Client: Which part of the target does this nanobody cover?

Consultant: It covers a surface made mostly of loops, with a short stretch of helix and a few strand residues, on a clan AA aspartic protease from the TACK group. All the structures and binding effects here come from computation rather than measurement.

Client: Here are the sequences, each numbered sequentially along its chain rather than by an antibody scheme.

Target: MGIRVRVRIVVGERSLETSALLNSGFESDEPDVCIPVALARRLGLWPPQEVRGEDAFTAGGEVTLYVLSAQARIQLLAGGEVKSEAACVLVVNPYVDEVLLSDYVMDELGVVALSFRRGLWRHASDPPSTVRESEKPEYW

Starting binder: QLQLVESGGGLVQAGGSLRLSCTASGSIYNMGWFRQGPGKEREFVAVILLRDGSEYYVDSVKGRFTISRDNAKNTLYLQMNSLKSEDTAVYYCAATTEDSLFKFYWGKGTRVTVSS

How does the binder fare with L49M/K103S?

Consultant: That candidate ranks lower than the start. Binder Leu49 originally rests against target Tyr95, while Lys103 only grazes target Gly60 and Gly61. The variant has no reliable predicted pose, so its contacts are unknown, and the two substitutions cannot be judged separately.

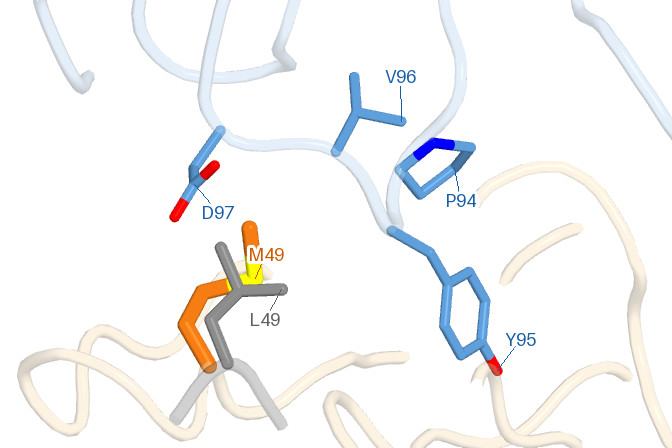
L49M beside target Tyr95 and Asp97, with the old side chain in gray, the new one in orange and target residues in blue. These views use one predicted model apiece and draw its polar contacts as dashes; the description keeps to bonds found in a majority of the models.

Client: What about G32M/F104M?

Consultant: It comes out far behind the start in the prediction. Binder Gly32 lightly touches target Tyr95, and Phe104 lies against target Val63 and Tyr95. The variant cannot be placed with confidence. Methionine might crowd the space that glycine leaves open, or replace the flat phenyl ring poorly.

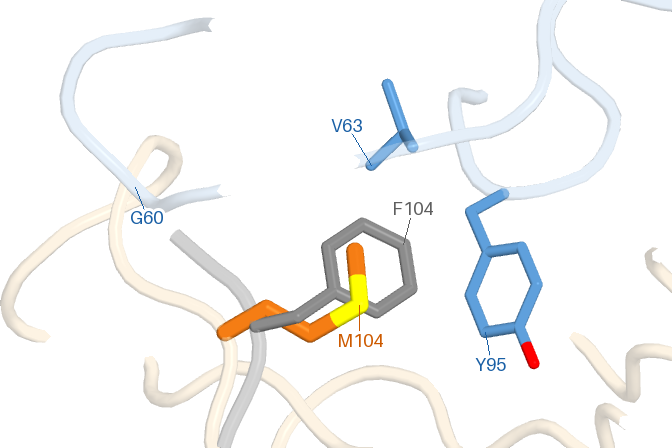
F104M laid onto the earlier design's pose, near target Gly60, Val63 and Tyr95.

Client: And Y29F/V47A/F104M?

Consultant: This is far inferior to the start by the score. Binder Tyr29 just reaches target Asp97, and Val47 sits against target Pro94 and Tyr95. No dependable pose emerges after the changes. Trimming Val47 and removing the Phe104 ring may both strip nonpolar cover from target Tyr95, though neither is tested alone.

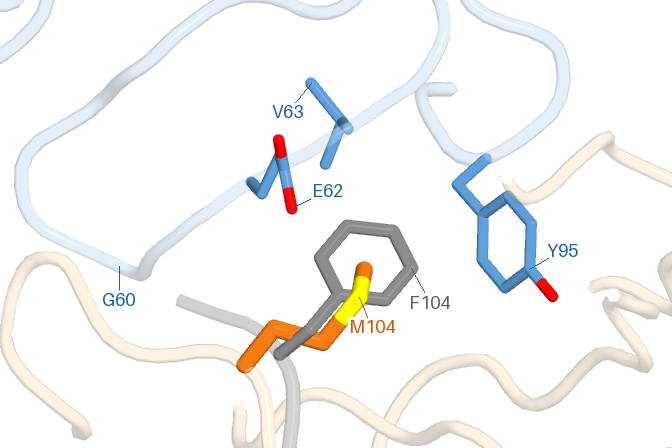
F104M overlaid on the earlier design's pose, with target Gly60, Glu62, Val63 and Tyr95.

Client: What does S100N do?

Consultant: It ranks lower than the start. Binder Ser100 has no consistent contact with the target, and the Asn100 variant's placement is uncertain, so the contacts do not explain the drop.

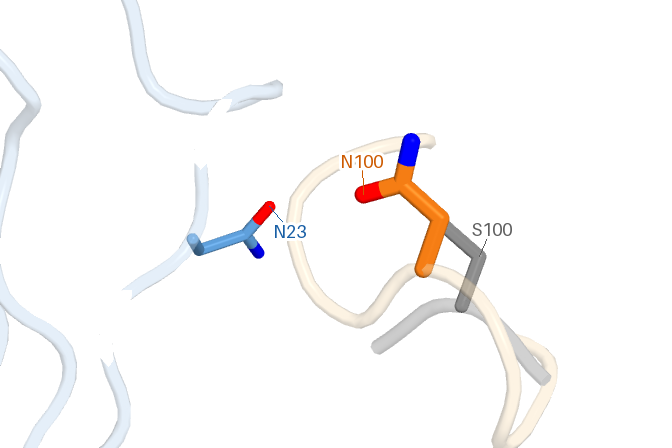
S100N near target Asn23.

Client: How about N30P/V47G/D52S?

Consultant: The prediction puts it far behind the start. Binder Asn30 hydrogen-bonds to the backbone of target Tyr95, Val47 meets target Pro94 and Tyr95, and Asp52 has no steady partner. There is no trustworthy new pose, but proline cannot donate a hydrogen bond and glycine has no side chain to pack, so either could be costly.

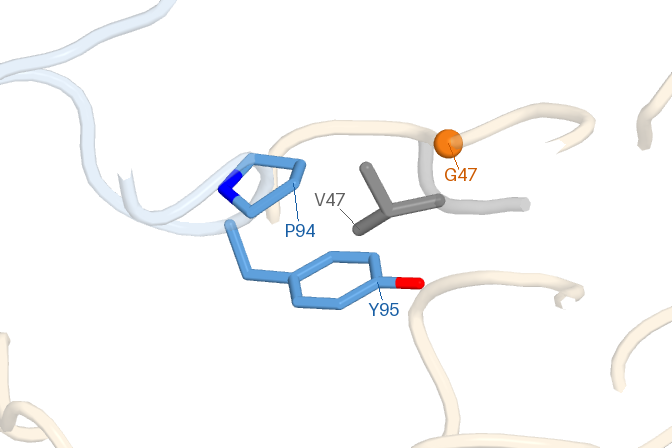
V47G beside target Pro94 and Tyr95.

Client: What happens with D52S/Y56F?

Consultant: It ranks far higher than the start and becomes the best design so far. Binder Tyr56 touches Val37 on the target's helix, whereas Phe56 reaches both Val37 and Arg41. Binder position 52 makes no steady contact either way. Elsewhere, binder Tyr29 settles against target Asp97, the Gly32 backbone hydrogen-bonds to target Tyr95, and Arg51 hydrogen-bonds to target Tyr139. Removing a negative charge beside Arg51 may help that loop settle, or the phenyl ring may suit the helix, but neither substitution can take sole credit.

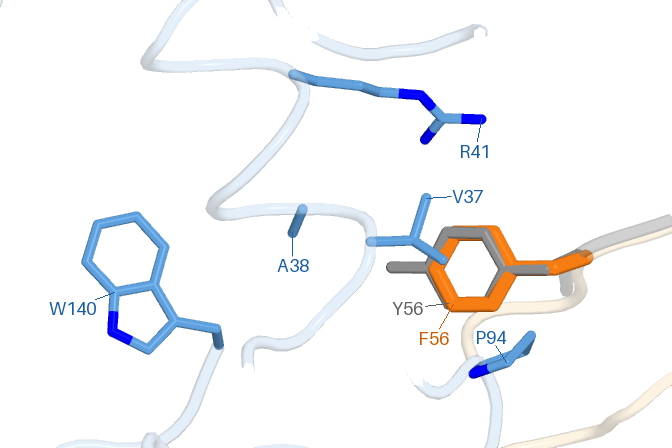
Y56F with target Val37, Ala38, Arg41, Pro94 and Trp140.

Client: With those two carried forward, what does L49K/T96V give?

Consultant: It comes out far behind the best design so far in the prediction. Binder Lys49 trades leucine's packing against target Tyr95 for a salt bridge with target Asp97. Val96 meets Tyr95 more fully than threonine does, and the binder's Ala46 backbone gains a hydrogen bond to it, while Arg51 loses its bond to target Tyr139. A charge in place of nonpolar cover may cost more than the new contacts repay, although the substitutions are not separated.

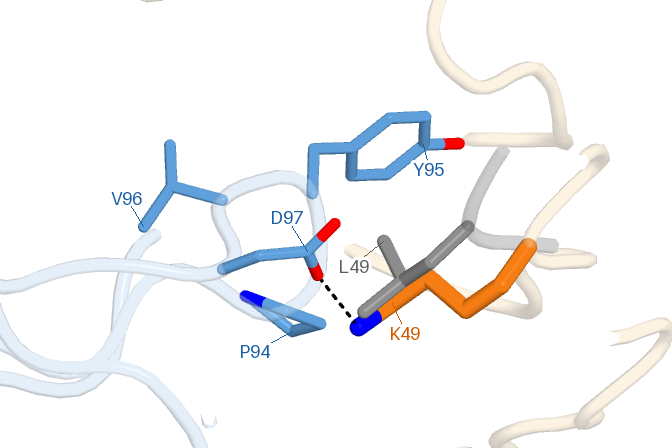
L49K beside target Pro94, Tyr95, Val96 and Asp97.

Client: And F56Y/T96I/S100N?

Consultant: This candidate is far superior by the score and becomes the best design so far. Binder Ile96 presses against target Tyr95, which threonine only brushes, and Asn100 lightly touches target Asn23. The restored Tyr56 keeps target Val37 but gives up Arg41, and the hydrogen bonds from binder Gly32 and Arg51 disappear.

A larger nonpolar side chain against the tyrosine ring is a plausible cause, though it is not isolated. Phe56 is evidently dispensable here, and S100N, unfavorable alone in the starting design, can belong to a favorable combination.

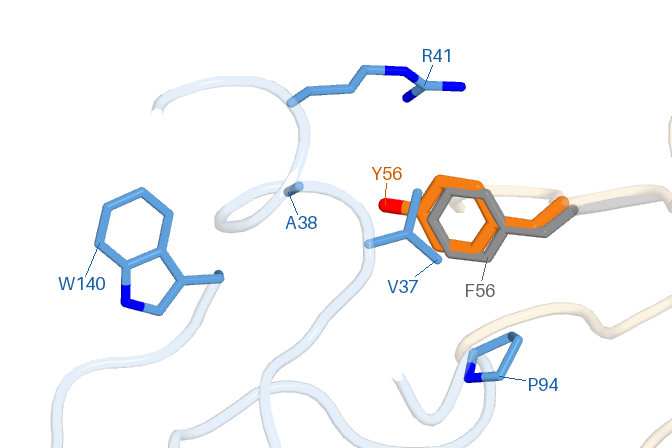
F56Y with target Val37, Ala38, Arg41, Pro94 and Trp140.

Client: So the binder now carries D52S/T96I/S100N. What does E55T change?

Consultant: It ranks about the same and is not kept. Neither glutamate nor threonine at binder position 55 steadily touches the target, which probably explains why the charge matters little.

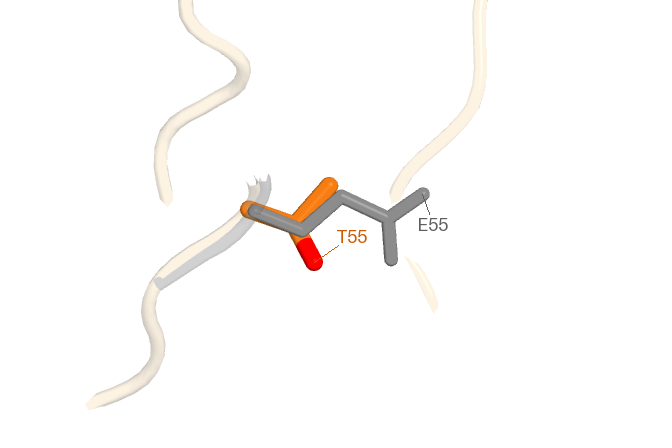
E55T, with no target residue close enough to be drawn.

Client: What about M31L?

Consultant: The prediction has it roughly level with the best design so far, so Met31 stays. Both residues only skim target Tyr95, and both are nonpolar and similar in size. Binder Gly32 regains its backbone hydrogen bond to Tyr95 without a clear benefit.

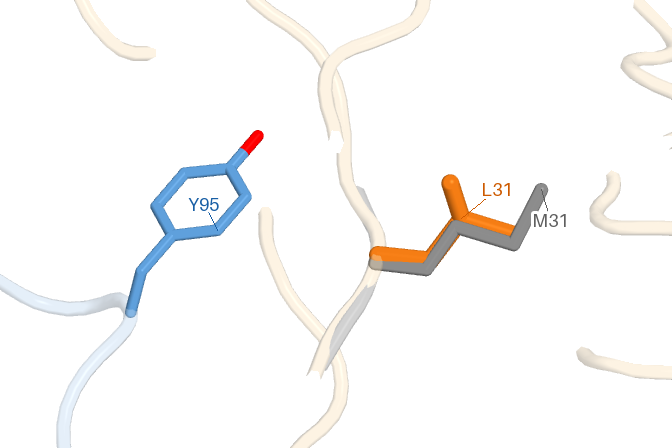
M31L near target Tyr95.

Client: How does F102M fare?

Consultant: It ranks higher and becomes the best design so far. Binder Phe102 lies against target Phe26 and Leu100, and Met102 keeps both while adding target Cys34. Binder Asn100 also gains a hydrogen bond to target Asn23. This lone substitution earns the credit, perhaps because a flexible nonpolar chain fits the hydrophobic patch better than a rigid ring.

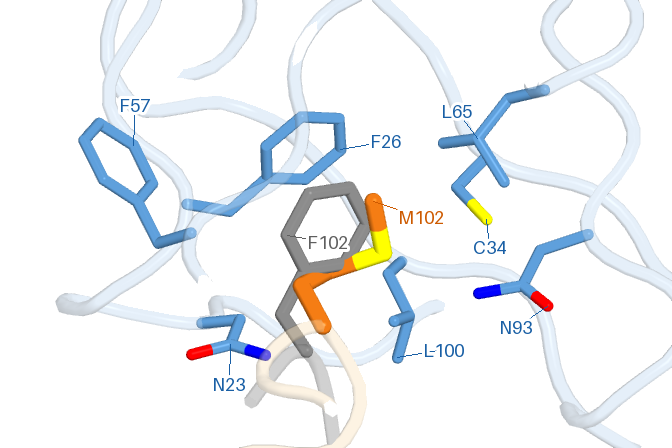
F102M among target residues including Asn23, Phe26, Cys34 and Leu100.

Client: With Met102 in place, what does E98Q do?

Consultant: It is about equal by the score and is not carried forward. Binder Glu98 rests on target Met1, whereas Gln98 has no steady contact. That suggests neither the contact nor the charge contributes much.

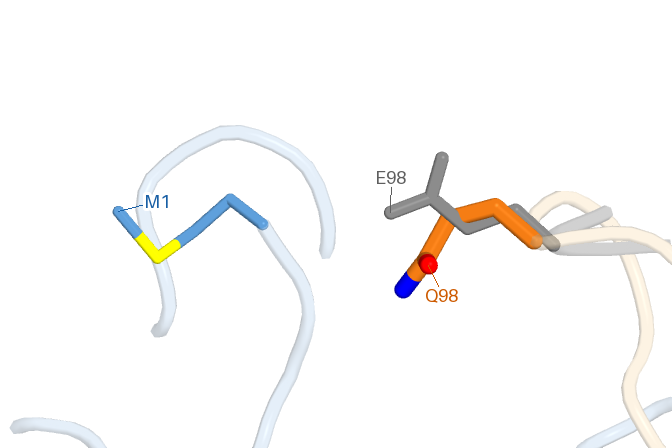
E98Q near target Met1.

Client: And N30M?

Consultant: That ranks far lower than the best design so far. Binder Asn30 hydrogen-bonds to the backbone of target Tyr95, and the methionine variant has no reliable pose. The likely reason is that a longer, nonpolar side chain cannot stand in for the amide at this anchor point.

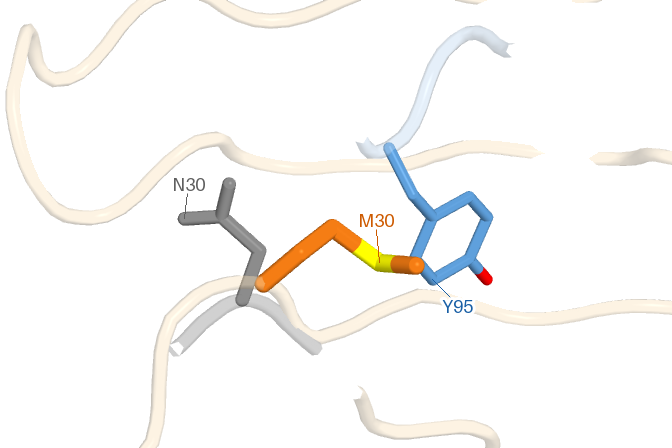
N30M laid onto the earlier design's pose, beside target Tyr95.

Client: What comes of N100I?

Consultant: It comes out about even in the prediction, so Asn100 remains. Isoleucine gives up the hydrogen bond to target Asn23 and grazes target Ser24 and Gly25. Binder Met102 gains a backbone-to-backbone hydrogen bond with target Ser24 but loses Cys34, and Leu101 meets target Glu98. Binder Arg51 exchanges its salt bridge with target Asp97 for a hydrogen bond to target Tyr139. The gains and losses appear to cancel.

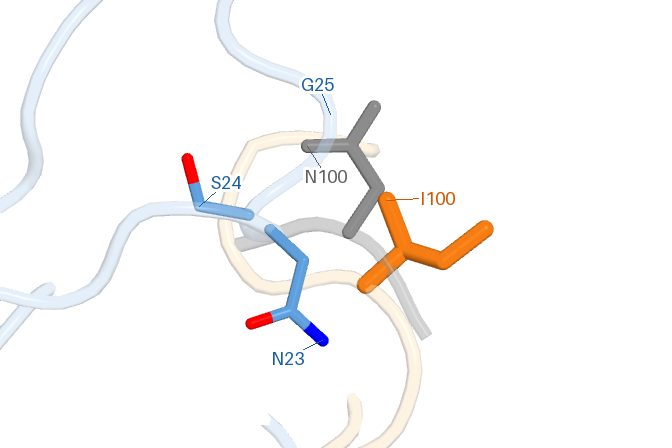
N100I beside target Asn23, Ser24 and Gly25.

Client: How about I28T/I96T/M102Q?

Consultant: By the score, it is far inferior to the best design so far. Binder position 28 has no steady contact before or after. Thr96 loses isoleucine's contact with target Tyr95, and Gln102 leaves target Phe26, Cys34 and Leu100, merely brushing Asn23. Binder Asn100 also loses its hydrogen bond, and Leu101 comes away from target Leu100. Polar side chains at two nonpolar contacts probably explain the fall, though their shares are unknown.

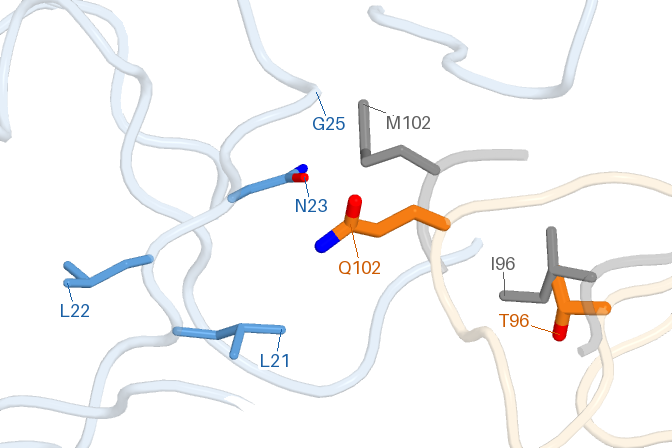
M102Q and I96T, with the old binder laid onto the new pose, and target Leu21, Leu22, Asn23 and Gly25.

Client: What does I96V/D99R give?

Consultant: It comes out behind the best design so far in the prediction. Binder Val96, one carbon smaller than isoleucine, hardly reaches target Tyr95, and position 99 has no steady contact with either charge. Binder Phe44 loses target Tyr66, while Arg51 again swaps its Asp97 salt bridge for the Tyr139 hydrogen bond. Looser packing at position 96 may contribute, but the charge reversal could also matter.

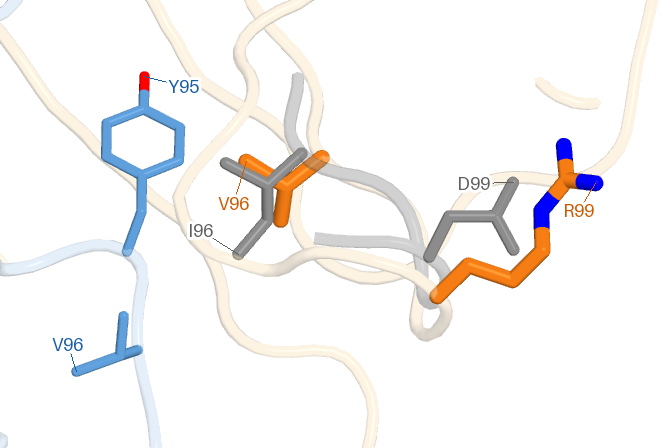
I96V and D99R, with target Tyr95 and Val96.

Client: Which design is best overall?

Consultant: The one carrying D52S/T96I/S100N/F102M, which ranks far higher than the start and has a confidently predicted interface.

Its sequence is: QLQLVESGGGLVQAGGSLRLSCTASGSIYNMGWFRQGPGKEREFVAVILLRSGSEYYVDSVKGRFTISRDNAKNTLYLQMNSLKSEDTAVYYCAAITEDNLMKFYWGKGTRVTVSS

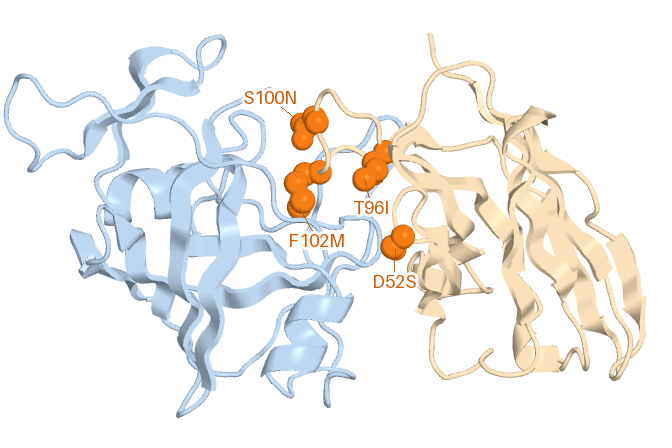
The whole final complex, with the target in pale blue, the binder in pale orange and the side chains that differ from the start as orange spheres.

Client: What does this target want from a binder?

Consultant: Above all, the predictions favor a nonpolar enclosure for target Tyr95. Binder Phe34, Phe44, Val47, Leu49, Ala94, Ile96 and Phe104 surround it, with Phe44 and Val47 also covering target Pro94. Hydrogen bonds to Tyr95 come from the binder's Trp33 backbone and from Asn30, where the small amide is strongly preferred over methionine.

They also favor a flexible nonpolar side chain, methionine at binder position 102, against target Phe26, Cys34 and Leu100. Around these two patches, binder Tyr29 and the positive Arg51 engage target Asp97, an aromatic ring at position 56 meets target Val37, and Trp106 covers target Gly60 and Val63. Binder positions 31, 55 and 98 tolerate the substitutions tried, while the effect of position 100 seems to depend on its surroundings.

The predictions argue most directly against losing the Asn30 amide. Less certainly, since the evidence comes from combined substitutions, they disfavor shrinking binder Val47 or Ile96, enlarging Gly32, replacing Leu49 or Phe104, and putting polar side chains at positions 96 and 102.